The starting design is a 72-residue minibinder that lays three helices against a largely helical surface of septicolysin.

Target sequence: MRLAEALILRADLDKSITDLKNRIVNNSLVQDGTKPAEDPERLFTELYAKIQELEDLIVRINSTNLAVKTDSGLSITSAIAKRDSLEKLHRILDAVSSHANTTVNRYSKTEILNVATVDIVALRKKIDKLAKERREIDVQIQAANWTNELV

Starting binder: SKEEKEIKDQIKLPKKAIKIIKDALNGKDVEYYRTFADASGVDPDDEEAMREFLEFNENGLKGAKKKLKEVQ

Backbone model:
Amino acid sequence: MRLAEALILRADLDKSITDLKNRIVNNSLVQDGTKPAEDPERLFTELYAKIQELEDLIVRINSTNLAVKTDSGLSITSAIAKRDSLEKLHRILDAVSSHANTTVNRYSKTEILNVATVDIVALRKKIDKLAKERREIDVQIQAANWTNELV
Amino acid sequence: SKEEKEIKDQIKLPKKAIKIIKDALNGKDVEYYRTFADASGVDPDDEEAMREFLEFNENGLKGAKKKLKEVQ
């Protein structure tokens, strides 16, 4: 099974488990003298089986993410961590740049001008570089997901 | 043909991924998408990342369909 198939199967298992939860809840209480539309004991048996299948699949996915390398030579786990770090840094630098580069140029009531204490041009260049690196890593992760087998 | 069958099987995954992503863009089965995206290393809260993920799968599907035509 390809890693990408396993990622979809994980999502399918989560959806099935949510469906089973709702069906068990809906069949857990009935009017005295009636029977539930579905046997809760059968639904619980299926739920426990799917929970175990999900647990096993998560372990295999995580093992694959550590063993498989992207085109840049990082494991998938490392590439995701790098991508998330670049995204976090990009958001922080974008917030700093936007605040320091306020377009409202008014005197304060104290007649003291506001000045930037950071190099806005340099921040903009770094923000652009981070966005590019993040997108490049995203493509490498997706390519690795679609071209490698689950362990 | 064996090669044709293998390429048809390779078309199924991008089609399913595209459906999951498109449904979520229309507000349908959003939690299903979020689980799939997170597991795939895609930020589930970033719409630009979501659209890039869709484009990746659409390009993959287009490429697989082109290969199928070449062997038919």
């Amino acid at each position: 099974m390809r890693l990408a198939e396993a990622l979809i199967l994980r999502a399918d298992l989560d959806k099935s488990i949510t469906d089973l939860k709702n069906r068990i809840v809906n069949n857990s209480l009935v009017q005295d003298g009636t029977k539930p539309a579905e046997d809760p004991e059968r639904l619980f048996t299926e739920l426990y089986a799917k929970i175990q299948e999900l647990e096993d699949l998560i372990v295999r996915i995580n093992s694959t993410n550590l063993a498989v390398k992207t085109d840049s030579g990082l494991s998938i786990t490392s590439a995701i961590a790098k991508r998330d770090s670049l995204e976090k840094l990009h958001r922080i630098l974008d917030a700093v740049s936007s605040h320091a580069n306020t377009t409202v140029n008014r005197y304060s009531k104290t007649e003291i001008l506001n000045v930037a204490t950071v190099d806005i041009v340099a921040l903009r260049k770094k923000i652009d570089k981070l966005a590019k690196e993040r997108r490049e890593i995203d493509v490498q992760i997706q390519a690795a997901n679609w071209t490698n087998e689950l362990v | 043909s064996k090669e044709e069958k293998e390429i048809k099987d390779q078309i199924k995954l991008p089609k399913k991924a595209i459906k999951i992503i498109k449904d979520a863009l229309n507000g349908k089965d959003v939690e299903y998408y979020r689980t799939f995206a997170d597991a795939s290393g895609v930020d589930p809260d970033d719409e630009e990342a979501m659209r890039e993920f869709l484009e990746f799968n659409e390009n993959g599907l287009k490429g697989a369909k082109k290969k199928l035509k070449e062997v038919q």

The binder's first helix meets target E5, I8, D12 and W146. Its second runs along the target from L7 to K15 and reaches Q142 and N145, while its third sets two phenylalanines against the target region around Q142 and W146. Aspartates in the binder's loops form salt bridges with target K15 and R91. All structures and effects on binding described here are computed, not measured. Each variant is made from, and compared with, the best design so far, called the reference.

Y32->N against the reference gives a large predicted advantage to the reference. The tyrosine, in helix 2, lies against target A11, D12 and K15 and hydrogen-bonds to D12. With asparagine, the binder cannot be placed reliably, perhaps because so short a side chain cannot span this patch.

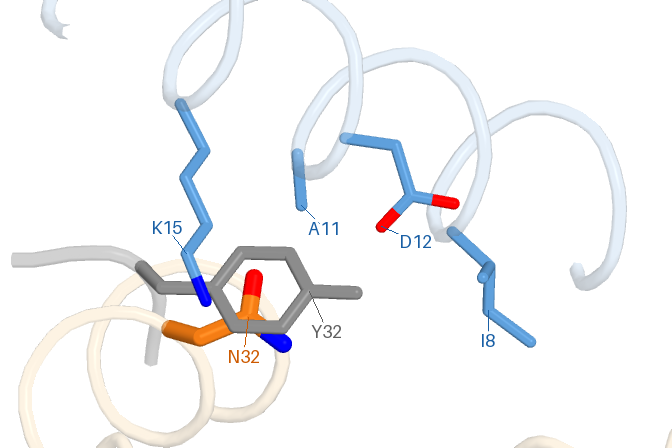
Y32->N beside target I8, A11, D12 and K15, with the old side chain gray, the new one orange and target residues blue. Throughout, dashed lines are the polar contacts of just the one model drawn; the discussion ignores those that don't recur across predictions.

For variant L13->P, predicted affinity is far lower than the reference's. The leucine, in helix 1, rests on target E5 and W146, and no dependable complex emerges after the mutation. Proline offers less nonpolar reach and lacks a backbone NH, so it may disturb both packing and helix.

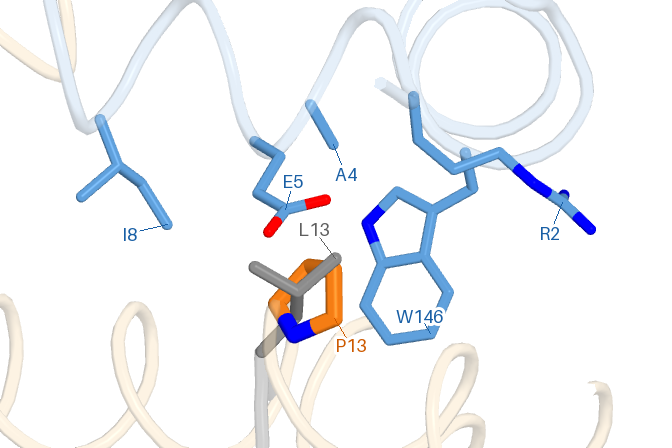
L13->P with target R2, A4, E5, I8 and W146.

Modelled affinity after D43->S stands far below that of the reference. This loop aspartate forms a salt bridge with target R91 while touching the like-charged E87. Serine leaves the binding mode unresolved, suggesting that the bridge, or the loop shape aspartate supports, outweighs the repulsion.

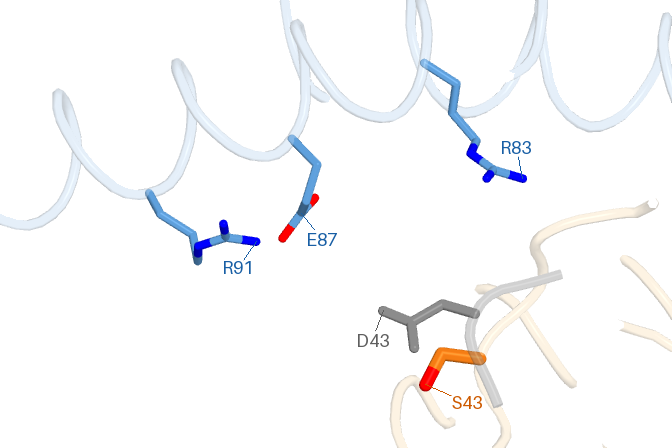
D43->S near target R83, E87 and R91.

D29->N seems to hurt predicted binding. The loop aspartate pairs with target K15, which asparagine only grazes. Since the two side chains are nearly the same size, lost charge is the likely cause.

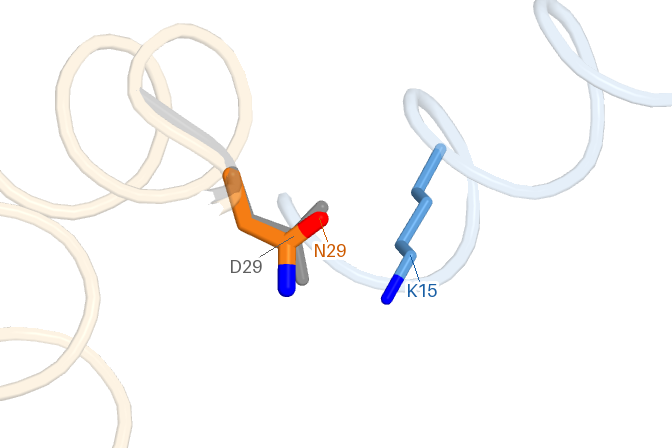
D29->N beside target K15.

Together, D29->H and A39->V are expected to be strongly detrimental to binding. In the reference, the loop aspartate bridges to target K15 and the helix 2 alanine sits against target R10. The variant has no trustworthy placement, and the loss cannot be apportioned between removed charge and added bulk.

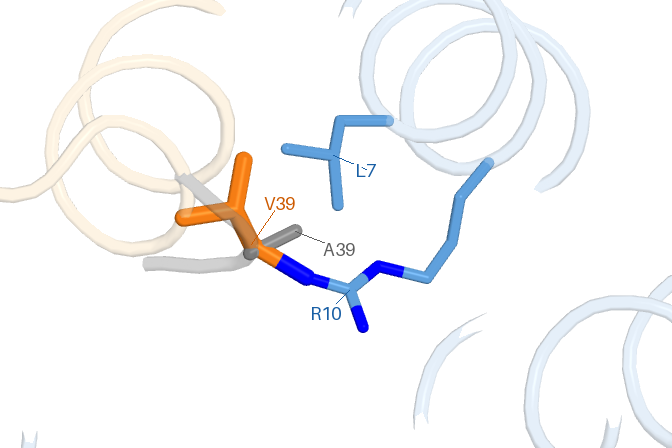
A39->V with target L7 and R10.

P14->R is computed to boost binding. Both residues, in helix 1, lean on target W146. Binder L13 now also reaches target A4 and I8, while binder E52 loses its packing against target R135. Replacing proline may let the helix settle more closely. This variant becomes the reference.

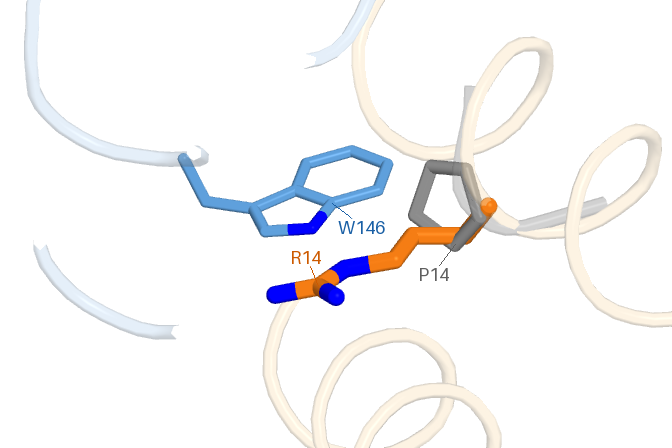
P14->R beside target W146.

When L13->Q is compared with the new reference, the predicted advantage goes to the reference. Glutamine keeps contact with target E5 and W146 but gives up A4 and I8. A polar amide is probably a poor substitute for leucine against these nonpolar residues.

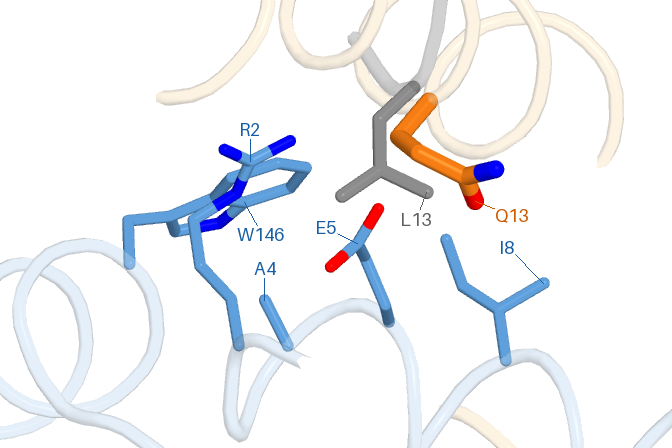
L13->Q among target R2, A4, E5, I8 and W146.

Variant Y32->W has lower predicted affinity than the reference. Tryptophan touches target D14 and K15, abandoning A11 and the hydrogen bond to D12. The salt bridge from binder D29 to target K15 also disappears. Although binder F36 picks up target A11, the larger ring apparently disrupts polar pairings that tyrosine accommodates.

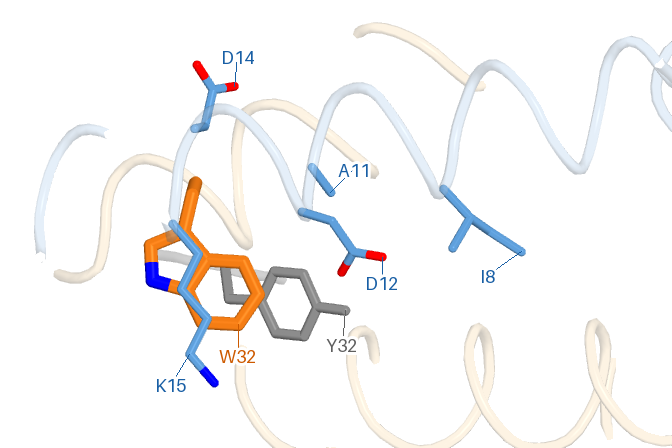
Y32->W with target I8, A11, D12, D14 and K15.

Computed affinity after A39->V alone stands below that of the reference. Alanine nestles against target L7 and R10, whereas valine meets target I80 and makes a backbone hydrogen bond to R83. Binder T35 and F36 gain hydrogen bonds to target R10, but binder L13 and Y32 lose some packing. The branched side chain seems to shift the binder's seating.

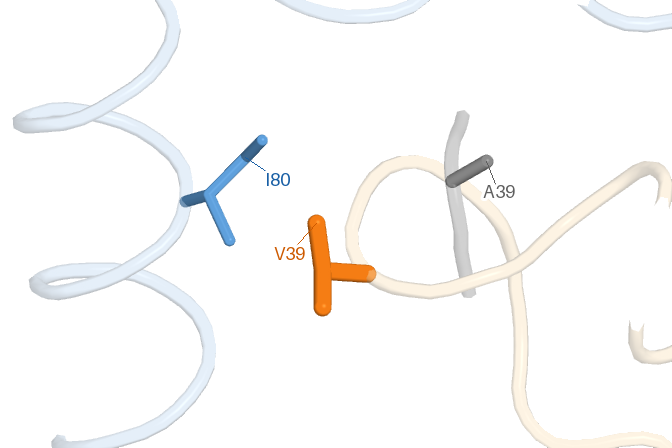
A39->V near target I80, with the old binder laid onto the new pose.

F53->Y, in helix 3, appears to hurt modelled binding. The ring stays against target Q142 and adds a hydrogen bond to it. Despite some further gains, binder L13 leaves target A4 and I8, and binder S40 loses its hydrogen bond to target N145. Accommodating the hydroxyl may cost more than it returns.

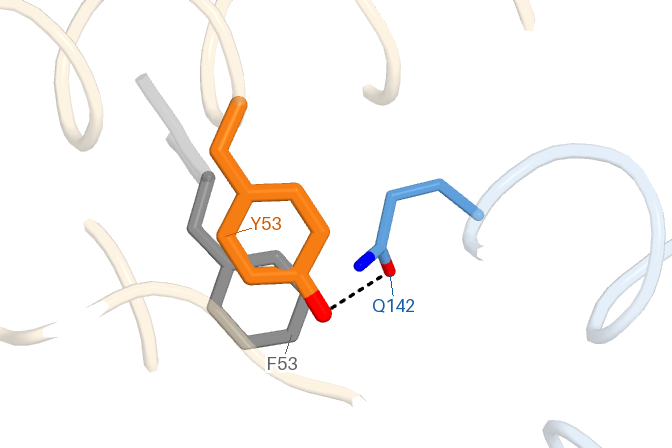
F53->Y beside target Q142.

Relative to the reference, L13->R is predicted to be detrimental to binding. Arginine retains target W146 and forms a salt bridge with E5, but loses A4 and I8 and approaches the target's positive R2. As with glutamine, lost nonpolar packing is a plausible cause, here perhaps compounded by repulsion.

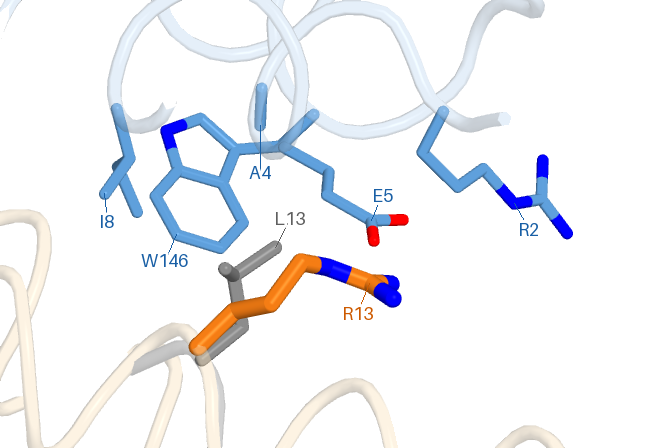
L13->R among target R2, A4, E5, I8 and W146.

A17->P is estimated to diminish binding. The helix 1 alanine only brushes target I8 and W146. Proline sits more firmly against I8, but binder L13 loses target A4. Strain in the helix may outweigh the local gain.

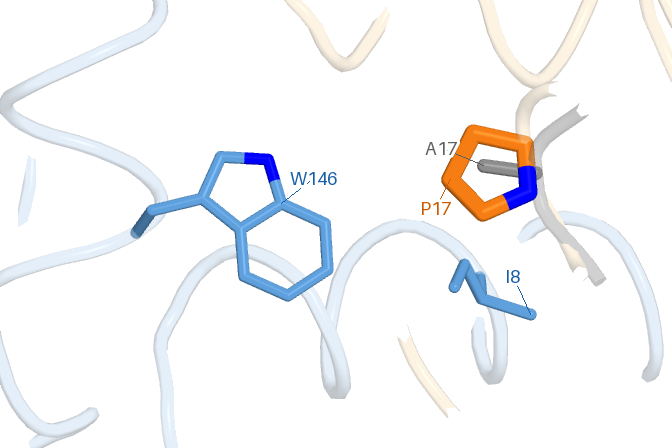
A17->P with target I8 and W146.

Between S40->L and the reference, predicted binding favors the reference by a wide margin. The serine, in helix 2, is tied to target Q142 and N145 by backbone hydrogen bonds. The variant finds no convincing fit, possibly because leucine is too bulky for so close an approach.

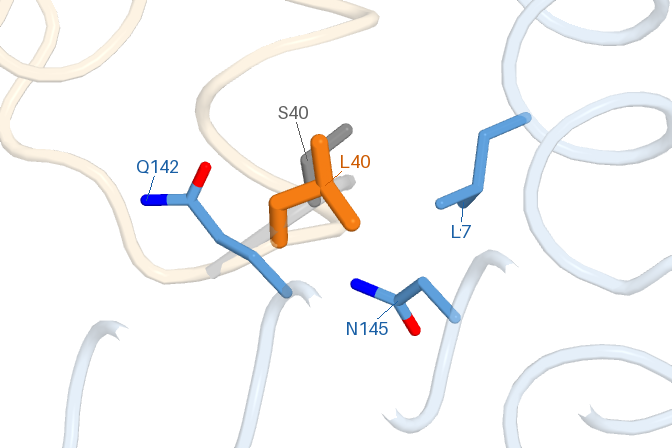
S40->L with target L7, Q142 and N145.

For variant Q10->H, predicted affinity is higher than the reference's. Both side chains lie against target W146 from helix 1. Histidine's flat ring may suit the indole, but the unchanged contacts do not explain the gain. The mutation joins P14->R in the reference.

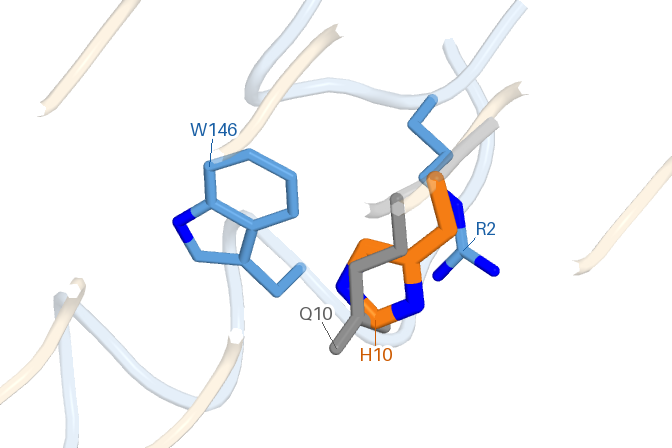
Q10->H near target R2 and W146.

Expected affinity after N57->R falls far below that of the reference. The helix 3 asparagine makes only glancing contact with target W146, yet the variant cannot be positioned with confidence. A long, charged side chain might crowd the binder residues around that tryptophan, though the contacts do not establish this.

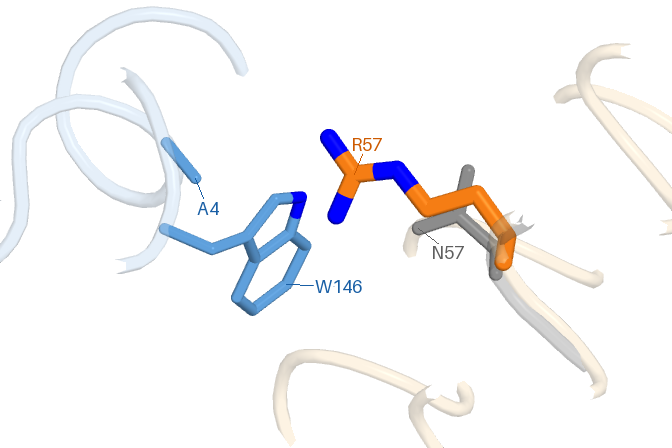
N57->R near target A4 and W146, with the variant laid onto the earlier design's pose.

F36->R with F56->W seems to hurt predicted binding severely. Binder F36, in helix 2, covers target L7 and I8, and binder F56, in helix 3, covers target Q142, A143 and W146. No reliable arrangement is found for the variant. Charge on a nonpolar patch, an oversized ring, or both could be responsible.

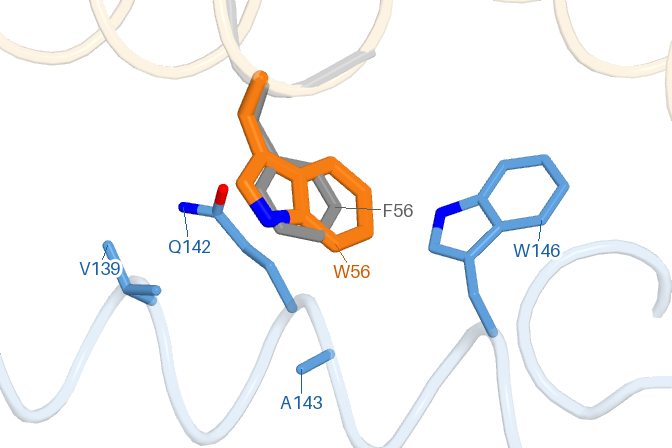
F56->W with target V139, Q142, A143 and W146, the variant laid onto the earlier design's pose.

H10->E with K12->R is predicted to benefit binding relative to the reference. Both lie in helix 1. Glutamate stays against target W146 and adds a salt bridge to R2, while arginine bridges to target E5 where lysine had no stable contact. Matching these charges probably helps, though neither mutation can be credited alone. Both are kept.

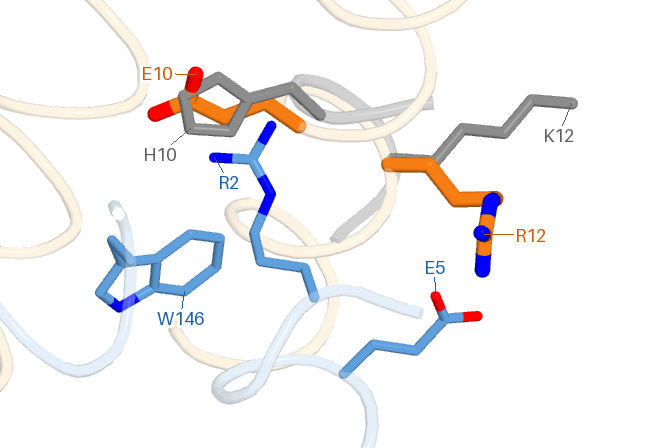
H10->E and K12->R with target R2, E5 and W146.

This last variant is the best overall, with a confidently modelled interface and predicted binding far better than at the start. It carries Q10->E (by way of histidine), K12->R and P14->R.

Final binder: SKEEKEIKDEIRLRKKAIKIIKDALNGKDVEYYRTFADASGVDPDDEEAMREFLEFNENGLKGAKKKLKEVQ

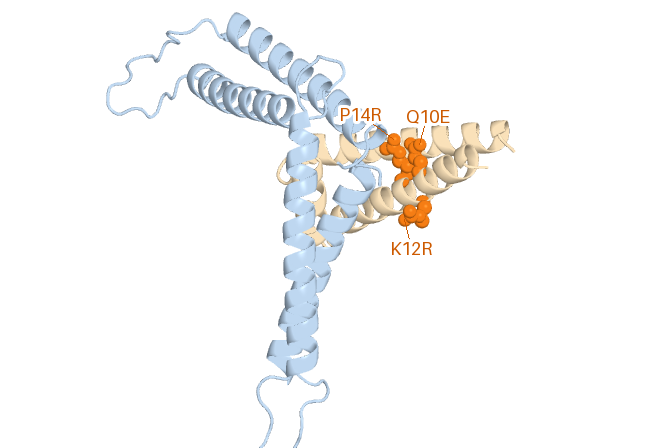
The whole final complex, with the target pale blue, the binder pale orange and side chains that differ from the start as orange spheres.

The predictions favor a binder that covers the target's L7, I8 and W146 with closely fitted side chains. On the binder, that means leucine at 13, the retained phenylalanines at 36 and 56, and residues at 10 and 14 that can lie along the tryptophan, with arginine preferred to proline at 14. Binder position 32 favors tyrosine, which combines packing with a hydrogen bond to target D12, and 53 favors phenylalanine against target Q142. Binder positions 39 and 40 fare best small.

Around this core, the predictions favor complementary charges: binder E10, R12, D29 and D43 opposite target R2, E5, K15 and R91, respectively. In the binder, they disfavor proline at 13 or 17, polar replacements for L13, neutralizing D29 or D43, and added bulk at 32, 39, 40 or 57. A new hydrogen bond or salt bridge appears to be a poor trade when it costs the existing nonpolar packing.